# A nanobody against a LuxR-family response regulator

An arginine stands out from one helix of our target, offering a positive charge at the end of a long, flexible side chain. Beside it lie hydrophobic side chains, a strand edge and a second helix. The target is a LuxR-family DNA-binding response regulator from Bacillota, possibly just one domain of it.

Target: MNVIIVDDDRLVVSSLNTILETDPEIRVVGSGYSGAEALHLCQRLCPDLLLIDIRMDGLSGIEAAKRLMNQNPKAKYCF

Starting nanobody: QVQLQESGGGSVQAGGSLKLSCAASGRTSSIKTMGWFRQAPGQDREFVATIFRNGVTDYADSVKGRFTISRDNAKNTGYLQMNSLKPEDTAVYYCAADEVYNAYFPDRYDYWGQGTQVTVSS

Structure prediction before any mutation:
């Protein structure tokens, strides 16, 4: 299962990278820190699952989620 | 805490090949991502390729099929094999490393090398 992690807190991203890499069924394929980066990563990498914090600065997490779901309808999202 | 040293740059004719190396020293066990970026004069720094510790690789569309990224964990060294080089590939190539799985975002990388010049003549 290909996973992308997006959160504006670097410690959250680093912690999730470390936690998820211990599961052999999970492959982290990218990380980002903003809604704009989430859109870029999902468009390029087409992950199976996106872990995204909808409360991020800049492009709102809700607007980012709407664009991501339209661009990648097969992916699962955890907000 | 991590130092990166590039080598292998130089001048070649179009269609030629070069292999870049990036030797990492210091706390290399913390590195999850090694990557290559390039910058031509008057341009922004551009993503070229990444390799993750978990085996994931990715490439810029402009280099897919021509460039191959790899790493030797025993030597703490990353490599970029560049084949079928074009004049458009002329740039300073930078090795970068990150403590998270980061593919594309140069302002997010923790560590950078000094850069090595690659020049491709027509």
């Amino acid at each position: 299962m290909n996973v992308i992690i997006v959160d504006d807190d670097r410690l959250v991203v680093s912690s999730l990278n470390t936690i998820l890499e211990t599961d052999p069924e999970i492959r982290v394929v990218g990380s980002g820190y903003s809604g704009a980066e989430a859109l870029h990563l999902c468009q390029r990498l087409c992950p199976d699952l996106l872990l995204i914090d909808i409360r991020m600065d800049g492009l709102s997490g809700i607007e980012a989620a709407k664009r991501l779901m339209n661009q990648n309808p097969k992916a699962k999202y955890c907000f | 805490q991590v130092q990166l040293q590039e080598s292998g740059g130089g001048s070649v004719q179009a269609g030629g090949s070069l292999k870049l190396s990036c030797a990492a020293s210091g706390r290399t066990s913390s590195i999850k991502t090694m990557g290559w970026f390039r910058q031509a004069p008057g341009q922004d720094r551009e993503f070229v390729a990444t390799i993750f510790r978990n085996g994931v690789t990715d490439y810029a569309d402009s280099v897919k099929g021509r460039f191959t990224i790899s790493r030797d964990n025993a030597k703490n060294t990353g490599y970029l094999q560049m084949n079928s080089l074009k004049p458009e590939d002329t740039a300073v190539y930078y090795c970068a490393a990150d403590e998270v799985y980061n593919a594309y975002f140069p302002d997010r990388y923790d560590y950078w090398g000094q850069g090595t010049q690659v020049t491709v003549s027509s």

Every structure here is modeled, so take each effect on binding as a prediction. Numbering runs sequentially along each chain and follows no antibody scheme.

That arginine is the target's R44, which the nanobody meets with D58, Y59, D61 and Y104. The nanobody's R53 and Y101 engage the target's E21, while its R108 and D110 pair with the target's E37 and R10. Each mutant carries replacements in the nanobody and is compared with the current lead, initially the starting sequence.

## CDR3 and the patch around Y33 and E37

Could you tell me whether D58Y+R108Y is likely to hurt the interaction? No, it probably stays about the same, so the starting design remains the lead. In CDR2, Y58 gives up a salt bridge to the target's R44 but packs on L45 and hydrogen-bonds to the V29 backbone. In CDR3, Y108 still lies against the target's Y33 and trades the E37 salt bridge for a hydrogen bond. The nanobody's Y59 and D61 also release R44. Gains and losses may simply cancel.

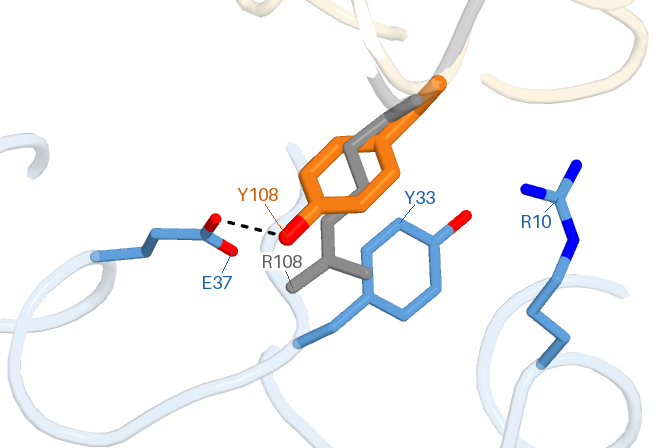
R108Y near the target's R10, Y33 and E37, with the old side chain gray, the new one orange and target residues blue. These views use one predicted model apiece and draw its polar contacts as dashes; the text follows the consensus of the predictions, so the two can differ.

Briefly, what does R53Y+R108A do to binding? It is predicted to impair it severely, and the mutant has no reliable pose. Both arginines formed salt bridges, R53 from CDR2 to the target's E21 and R108 to its E37. Neither new residue carries that charge, though we cannot tell which change matters more.

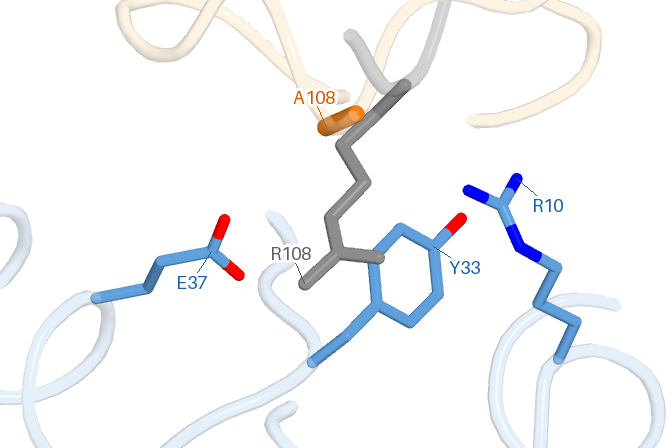
R108A beside the target's R10, Y33 and E37.

Does R108G+Y109F bind less well than the current lead? No, it is predicted to bind better, and it becomes the lead. Glycine loses the E37 bridge and only grazes the target's R10 and Y33, while position 109 makes no lasting contact before or after. The nanobody's N102 gains packing on the target's S31, but some packing on N17 and a hydrogen bond to R44 disappear. These contacts do not explain the gain.

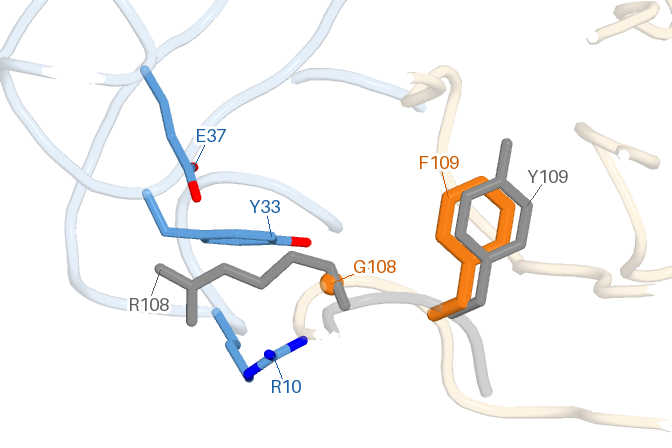
R108G+Y109F with the target's R10, Y33 and E37.

Would you expect Y101N+D107E+G108Y to hurt? Yes, it likely hurts badly, leaving no dependable pose. In the lead, CDR3's Y101 hydrogen-bonds through its backbone to the target's N17 and S31, packs on E21 and V28, and hydrogen-bonds to E21. Positions 107 and 108 hardly reach the target. Shortening Y101 is the natural suspect, but it is not tested alone.

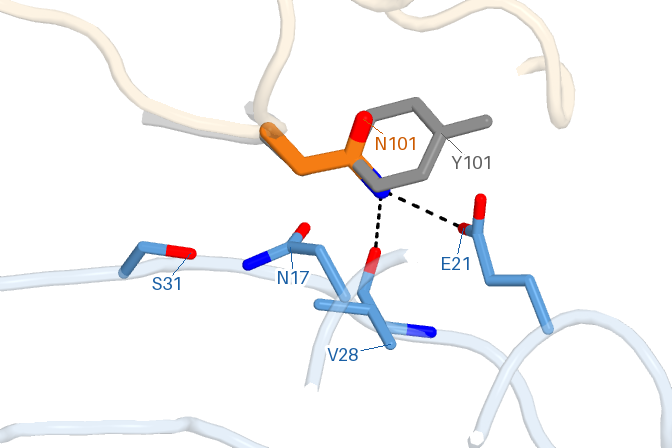
Y101N among the target's N17, E21, V28 and S31.

And N54L+G108S? Predicted binding falls sharply, and the model finds no convincing pose. Leucine's side chain cannot make a hydrogen bond like the one from CDR2's N54 to the target's V28 backbone. Serine may also restrict a loop shape that glycine allows.

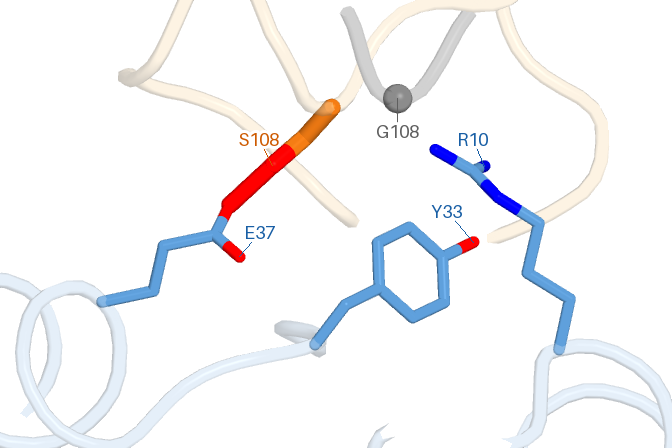
G108S near the target's R10, Y33 and E37.

## CDR2 and the helix bearing R44

Does Y59W+D98F+F105H bind less well than the lead? Yes, far less well by prediction, with no trustworthy pose. Y59 uses its backbone to reach the target's R44, D98 only brushes Y33, and F105 rests on E37, H40 and L41. A smaller, more polar histidine may cover that helix poorly, though either added ring could also disturb a loop.

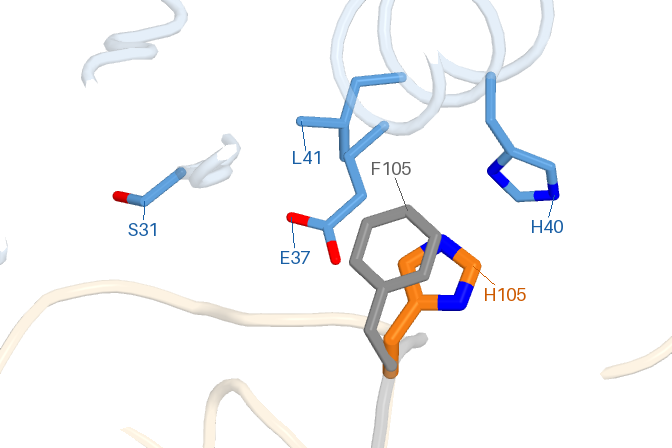
F105H, laid onto the earlier design's pose, with the target's S31, E37, H40 and L41.

Is R53N+Y59N likely to hurt the interaction? Yes, it probably weakens it. N59 keeps the backbone hydrogen bond to the target's R44, which needs no particular side chain. Short, neutral N53 loses the E21 salt bridge and finds no substitute, and the nanobody's N102 leaves the target's S31. The missing bridge is a plausible cause.

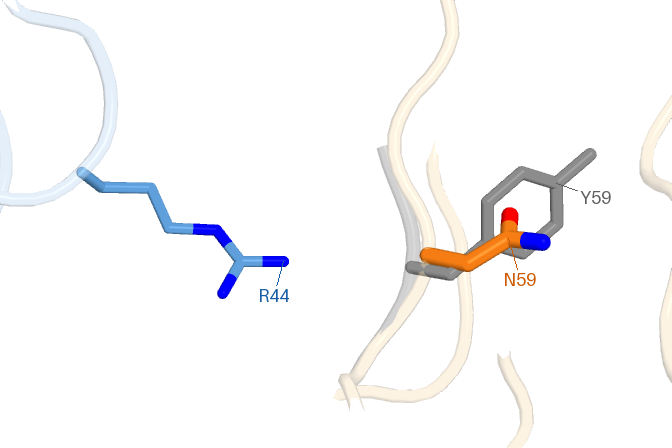
Y59N beside the target's R44.

N102S+G108S and binding? A large predicted loss, with no reliable pose. CDR3's N102 packed on the target's S31, and G108 barely met R10 and Y33. Serine at 108 has now appeared twice with this outcome, but each time in company.

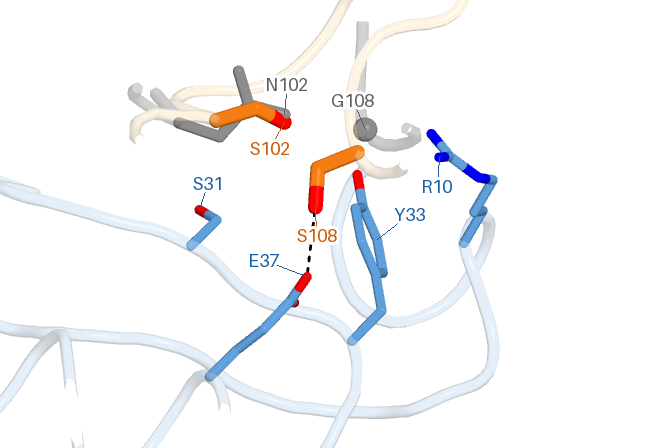
N102S+G108S with the target's R10, S31, Y33 and E37.

Is R53Y+Y101K a weaker binder than the lead? Yes, it is computed to be much weaker, and its placement is uncertain. Both original residues engage the target's E21. Lysine might seem a good partner for that glutamate, but it has no ring to lay against V28, and the R53 charge goes at the same time.

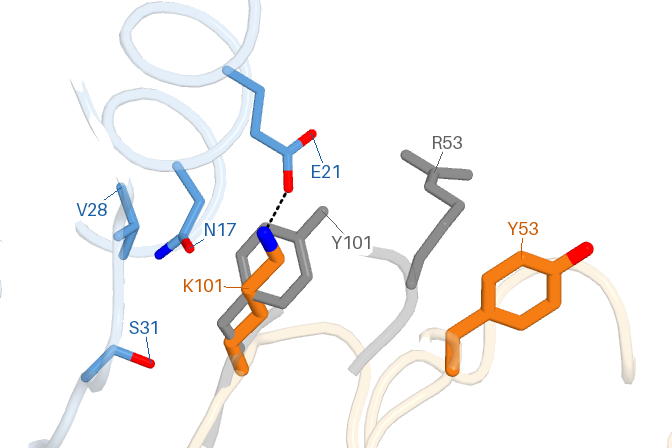
R53Y+Y101K near the target's N17, E21, V28 and S31.

Might D58R+Y59D+Y101H harm the interaction? Yes, the predicted harm is large. R58 packs on the target's L45 but puts a positive charge where aspartate paired with R44, which D59 and D61 also let go. H101 keeps the backbone bonds and packing and hydrogen-bonds to the target's N17, yet loses the bond to E21. Extra packing by CDR1's K32 on N17 and E21 apparently cannot compensate.

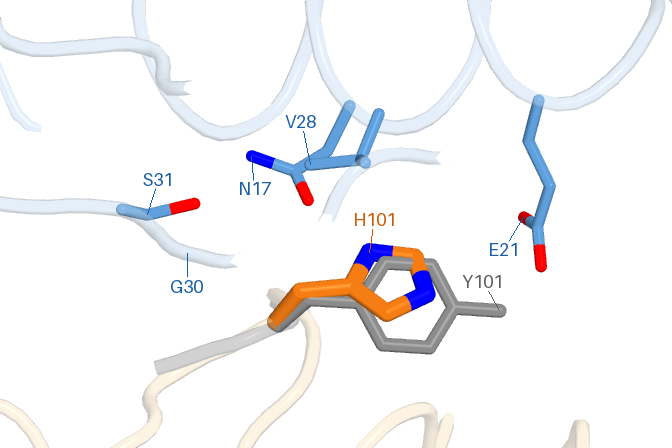
Y101H among the target's N17, E21, V28, G30 and S31.

What about V56G+D58L? It is expected to impair binding greatly. Glycine gives up most of V56's packing on the target's R27, and L58 exchanges the R44 bridge for packing on L45. The nanobody's Y104 gains a bond to the target's H40 backbone, while N102 leaves S31. Tyrosine at 58 lost the same bridge in a mutant that held level, so that loss may not be the whole story.

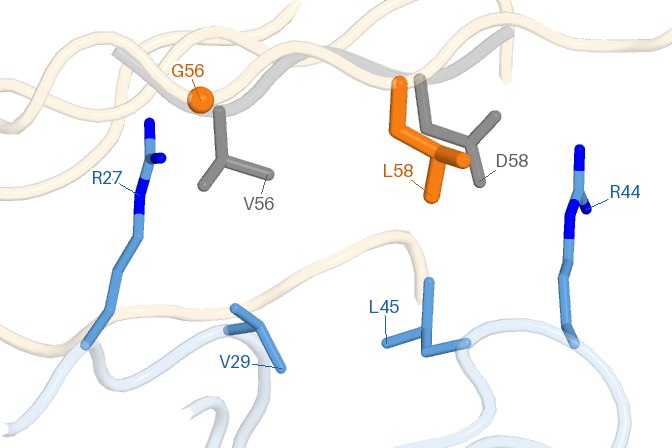
V56G+D58L with the target's R27, V29, R44 and L45.

## Between the strands and the helix

Does N54Y+Y104D+G108H bind less well than the current lead? No, it is predicted to bind better, and all three replacements carry forward. Y54 keeps the bond to the target's V28 backbone and takes over packing on R27 from V56. In CDR3, D104 gives up tyrosine's packing on the target's L41 but hydrogen-bonds to H40 and forms a salt bridge with R44, as D61 loses its own. H108 packs on the target's Y33 and hydrogen-bonds to E37 and the S31 backbone. Each looks well matched, and none can claim the gain alone.

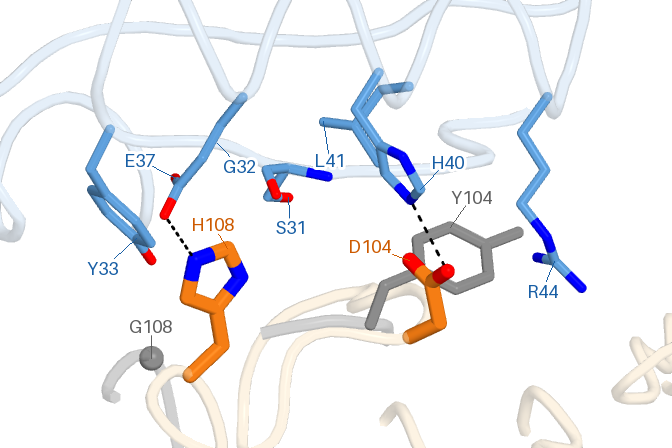
Y104D+G108H with the target's S31, G32, Y33, E37, H40, L41 and R44.

Can you say whether Y54N+A103S+H108A will hurt? Yes, it likely hurts a great deal, and the pose shifts. N54 only skims the target's E21 and V28, and A108 touches Y33 without histidine's hydrogen bonds. S103, formerly an alanine grazing the target's L41 and L45, bonds to E37. Elsewhere the nanobody's D98 gains a bridge to R10 while K32 loses one to E21. The result suggests that Y54, H108 or both help hold the pose.

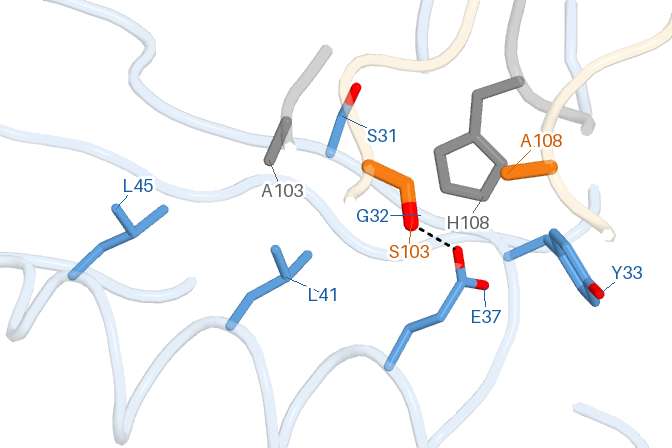
A103S+H108A near the target's S31, G32, Y33, E37, L41 and L45.

Briefly, F52P+E99D and binding? It improves in the prediction, and this mutant becomes the lead. Proline removes CDR2's F52 packing on the target's V29, and CDR3's position 99 has no stable contact either way. The nanobody's K32 now packs on the target's N17 and framework F47 on R44, while Y54 loses its bond to V28. The contacts give no clear reason, though a change in loop shape is possible.

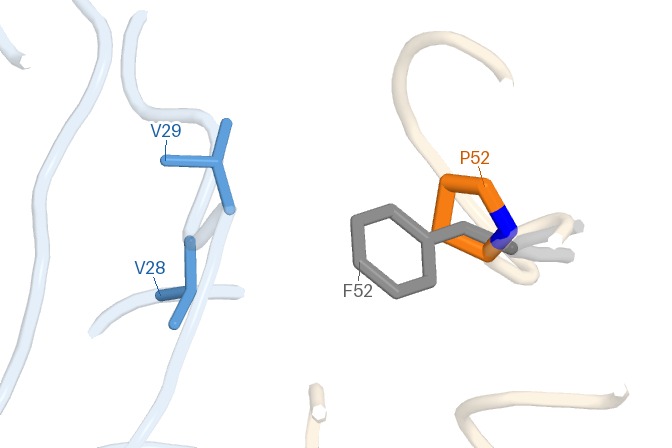
F52P beside the target's V28 and V29.

## Around E21 and the edges of the site

Does G55R+Y101N bind less well than this lead? Yes, much less well in the model. CDR2's G55 grazed the target's R27, and arginine there finds no partner. N101 keeps the backbone bonds and V28 packing and hydrogen-bonds to the target's N17, but no longer reaches E21. Although Y54 now packs on E21 and V56 on V29, the pattern recalls H101 and suggests that backbone bonds alone are not enough.

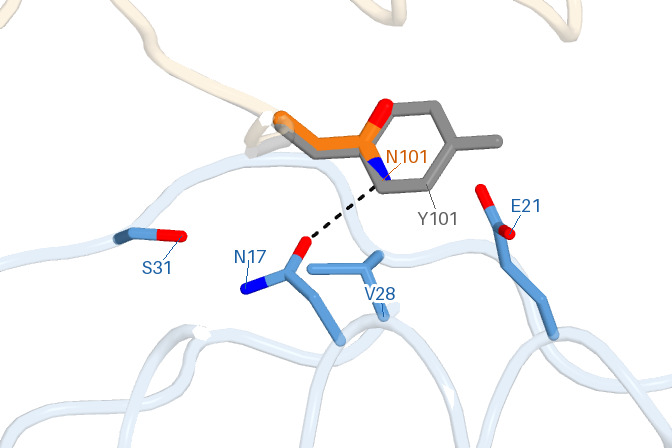
Y101N with the target's N17, E21, V28 and S31.

Should we expect D58H+Y101D to hurt? Yes, severely by prediction, and no credible pose emerges. Histidine removes a negative charge that paired with the target's R44. Aspartate puts one where tyrosine bonded to E21, so repulsion may add to the loss of the ring.

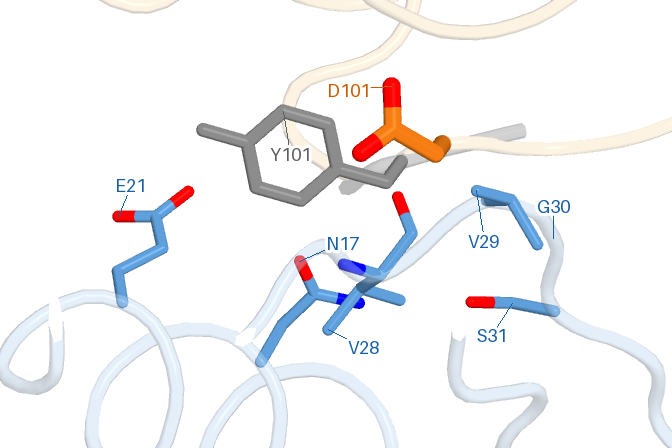
Y101D among the target's N17, E21, V28, V29, G30 and S31.

And the conservative pair Y101F+D110E? Predicted binding drops steeply, with no settled pose. Phenylalanine keeps the ring but lacks the hydroxyl to bond with the target's E21. Glutamate keeps the charge of CDR3's D110 but is longer, which may spoil the bridge to the target's R10. Either small change could be responsible.

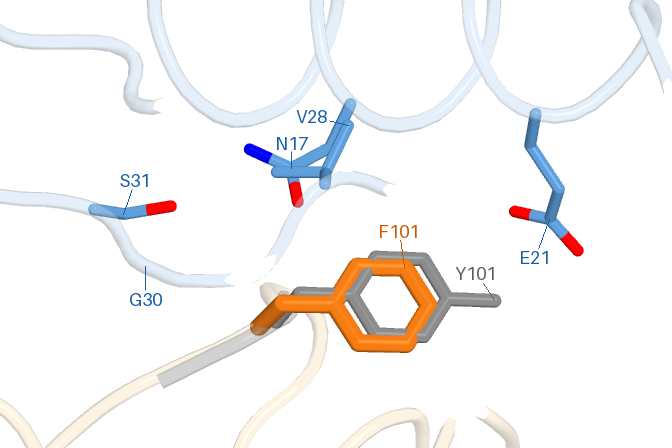
Y101F with the target's N17, E21, V28, G30 and S31.

Is K32L+G55D+D104Q weaker than the lead? Yes, it is predicted to be far weaker, and it cannot be placed reliably. K32 pairs with the target's E21 and D104 with its R44, and both replacements are neutral. Aspartate at 55, near the target's R27, may also disturb a turn that suits glycine.

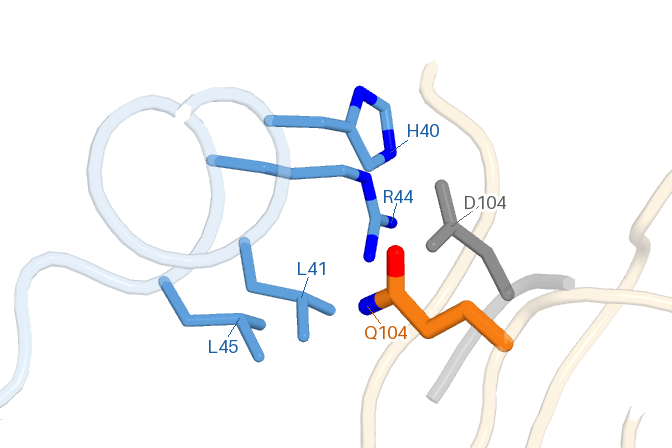
D104Q, laid onto the earlier design's pose, with the target's H40, L41, R44 and L45.

Could you tell me whether R53Y+H108E is likely to hurt? Yes, it probably hurts badly, and the pose is unresolved. Tyrosine again removes the bridge to the target's E21. Glutamate takes away the ring lying on the target's Y33 and brings a negative charge toward E37, a partner it should repel.

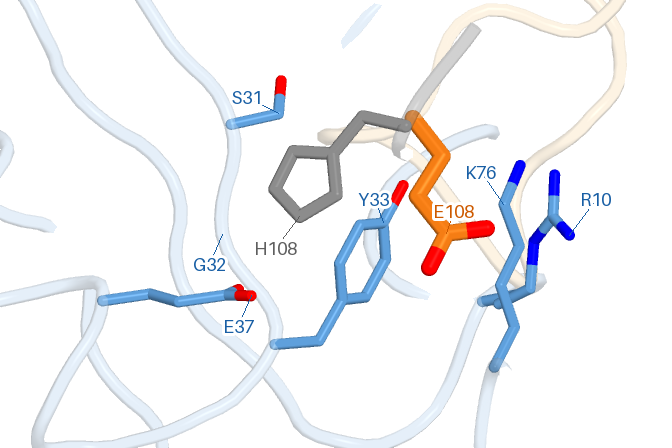
H108E, laid onto the earlier design's pose, with the target's R10, S31, G32, Y33, E37 and K76.

## What the target asks of a binder

The best design carries F52P+N54Y+E99D+Y104D+R108H+Y109F. It is predicted to bind far better than the start, with a confidently modeled interface.

Final nanobody: QVQLQESGGGSVQAGGSLKLSCAASGRTSSIKTMGWFRQAPGQDREFVATIPRYGVTDYADSVKGRFTISRDNAKNTGYLQMNSLKPEDTAVYYCAADDVYNADFPDHFDYWGQGTQVTVSS

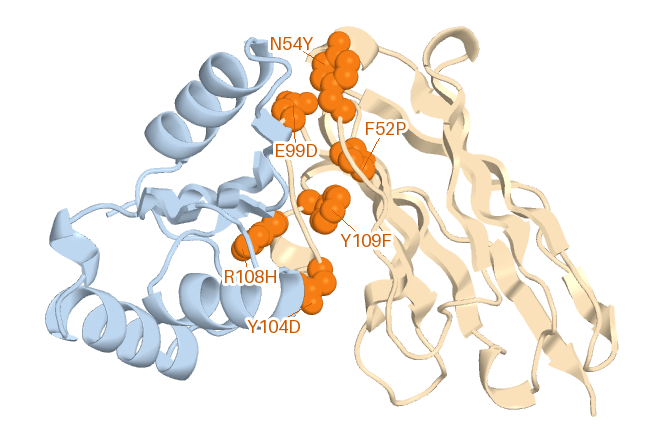
The whole final complex, with the target pale blue, the nanobody pale orange and side chains that differ from the start as orange spheres.

Because replacements always come in groups, the lessons for single positions are inferences. The predictions favor tyrosine at nanobody position 101, with its backbone bonded to the target's N17 and S31, its ring on V28 and its hydroxyl toward E21. They also favor positive K32 and R53 around that glutamate, with V100 packed on the target's S14 and N17.

Across the site, they favor aspartates at 58 and 104 facing the target's R44, supported by F47 and the Y59 backbone, although tyrosine at 58 is tolerated in one pairing. Hydrophobic F105 covers the target's H40 and L41, H108 offers a ring to Y33 and hydrogen bonds to E37 and S31, and D110 pairs with R10. P52, Y54, D99 and F109 arrive in improved mutants, but their individual roles are unclear.

The predictions argue against replacing Y101 or R53, since every mutant that does so fares worse. They also discourage alanine or serine at 108, removing charges that pair with the target's E21, and placing like charges against its E21, E37 or R44.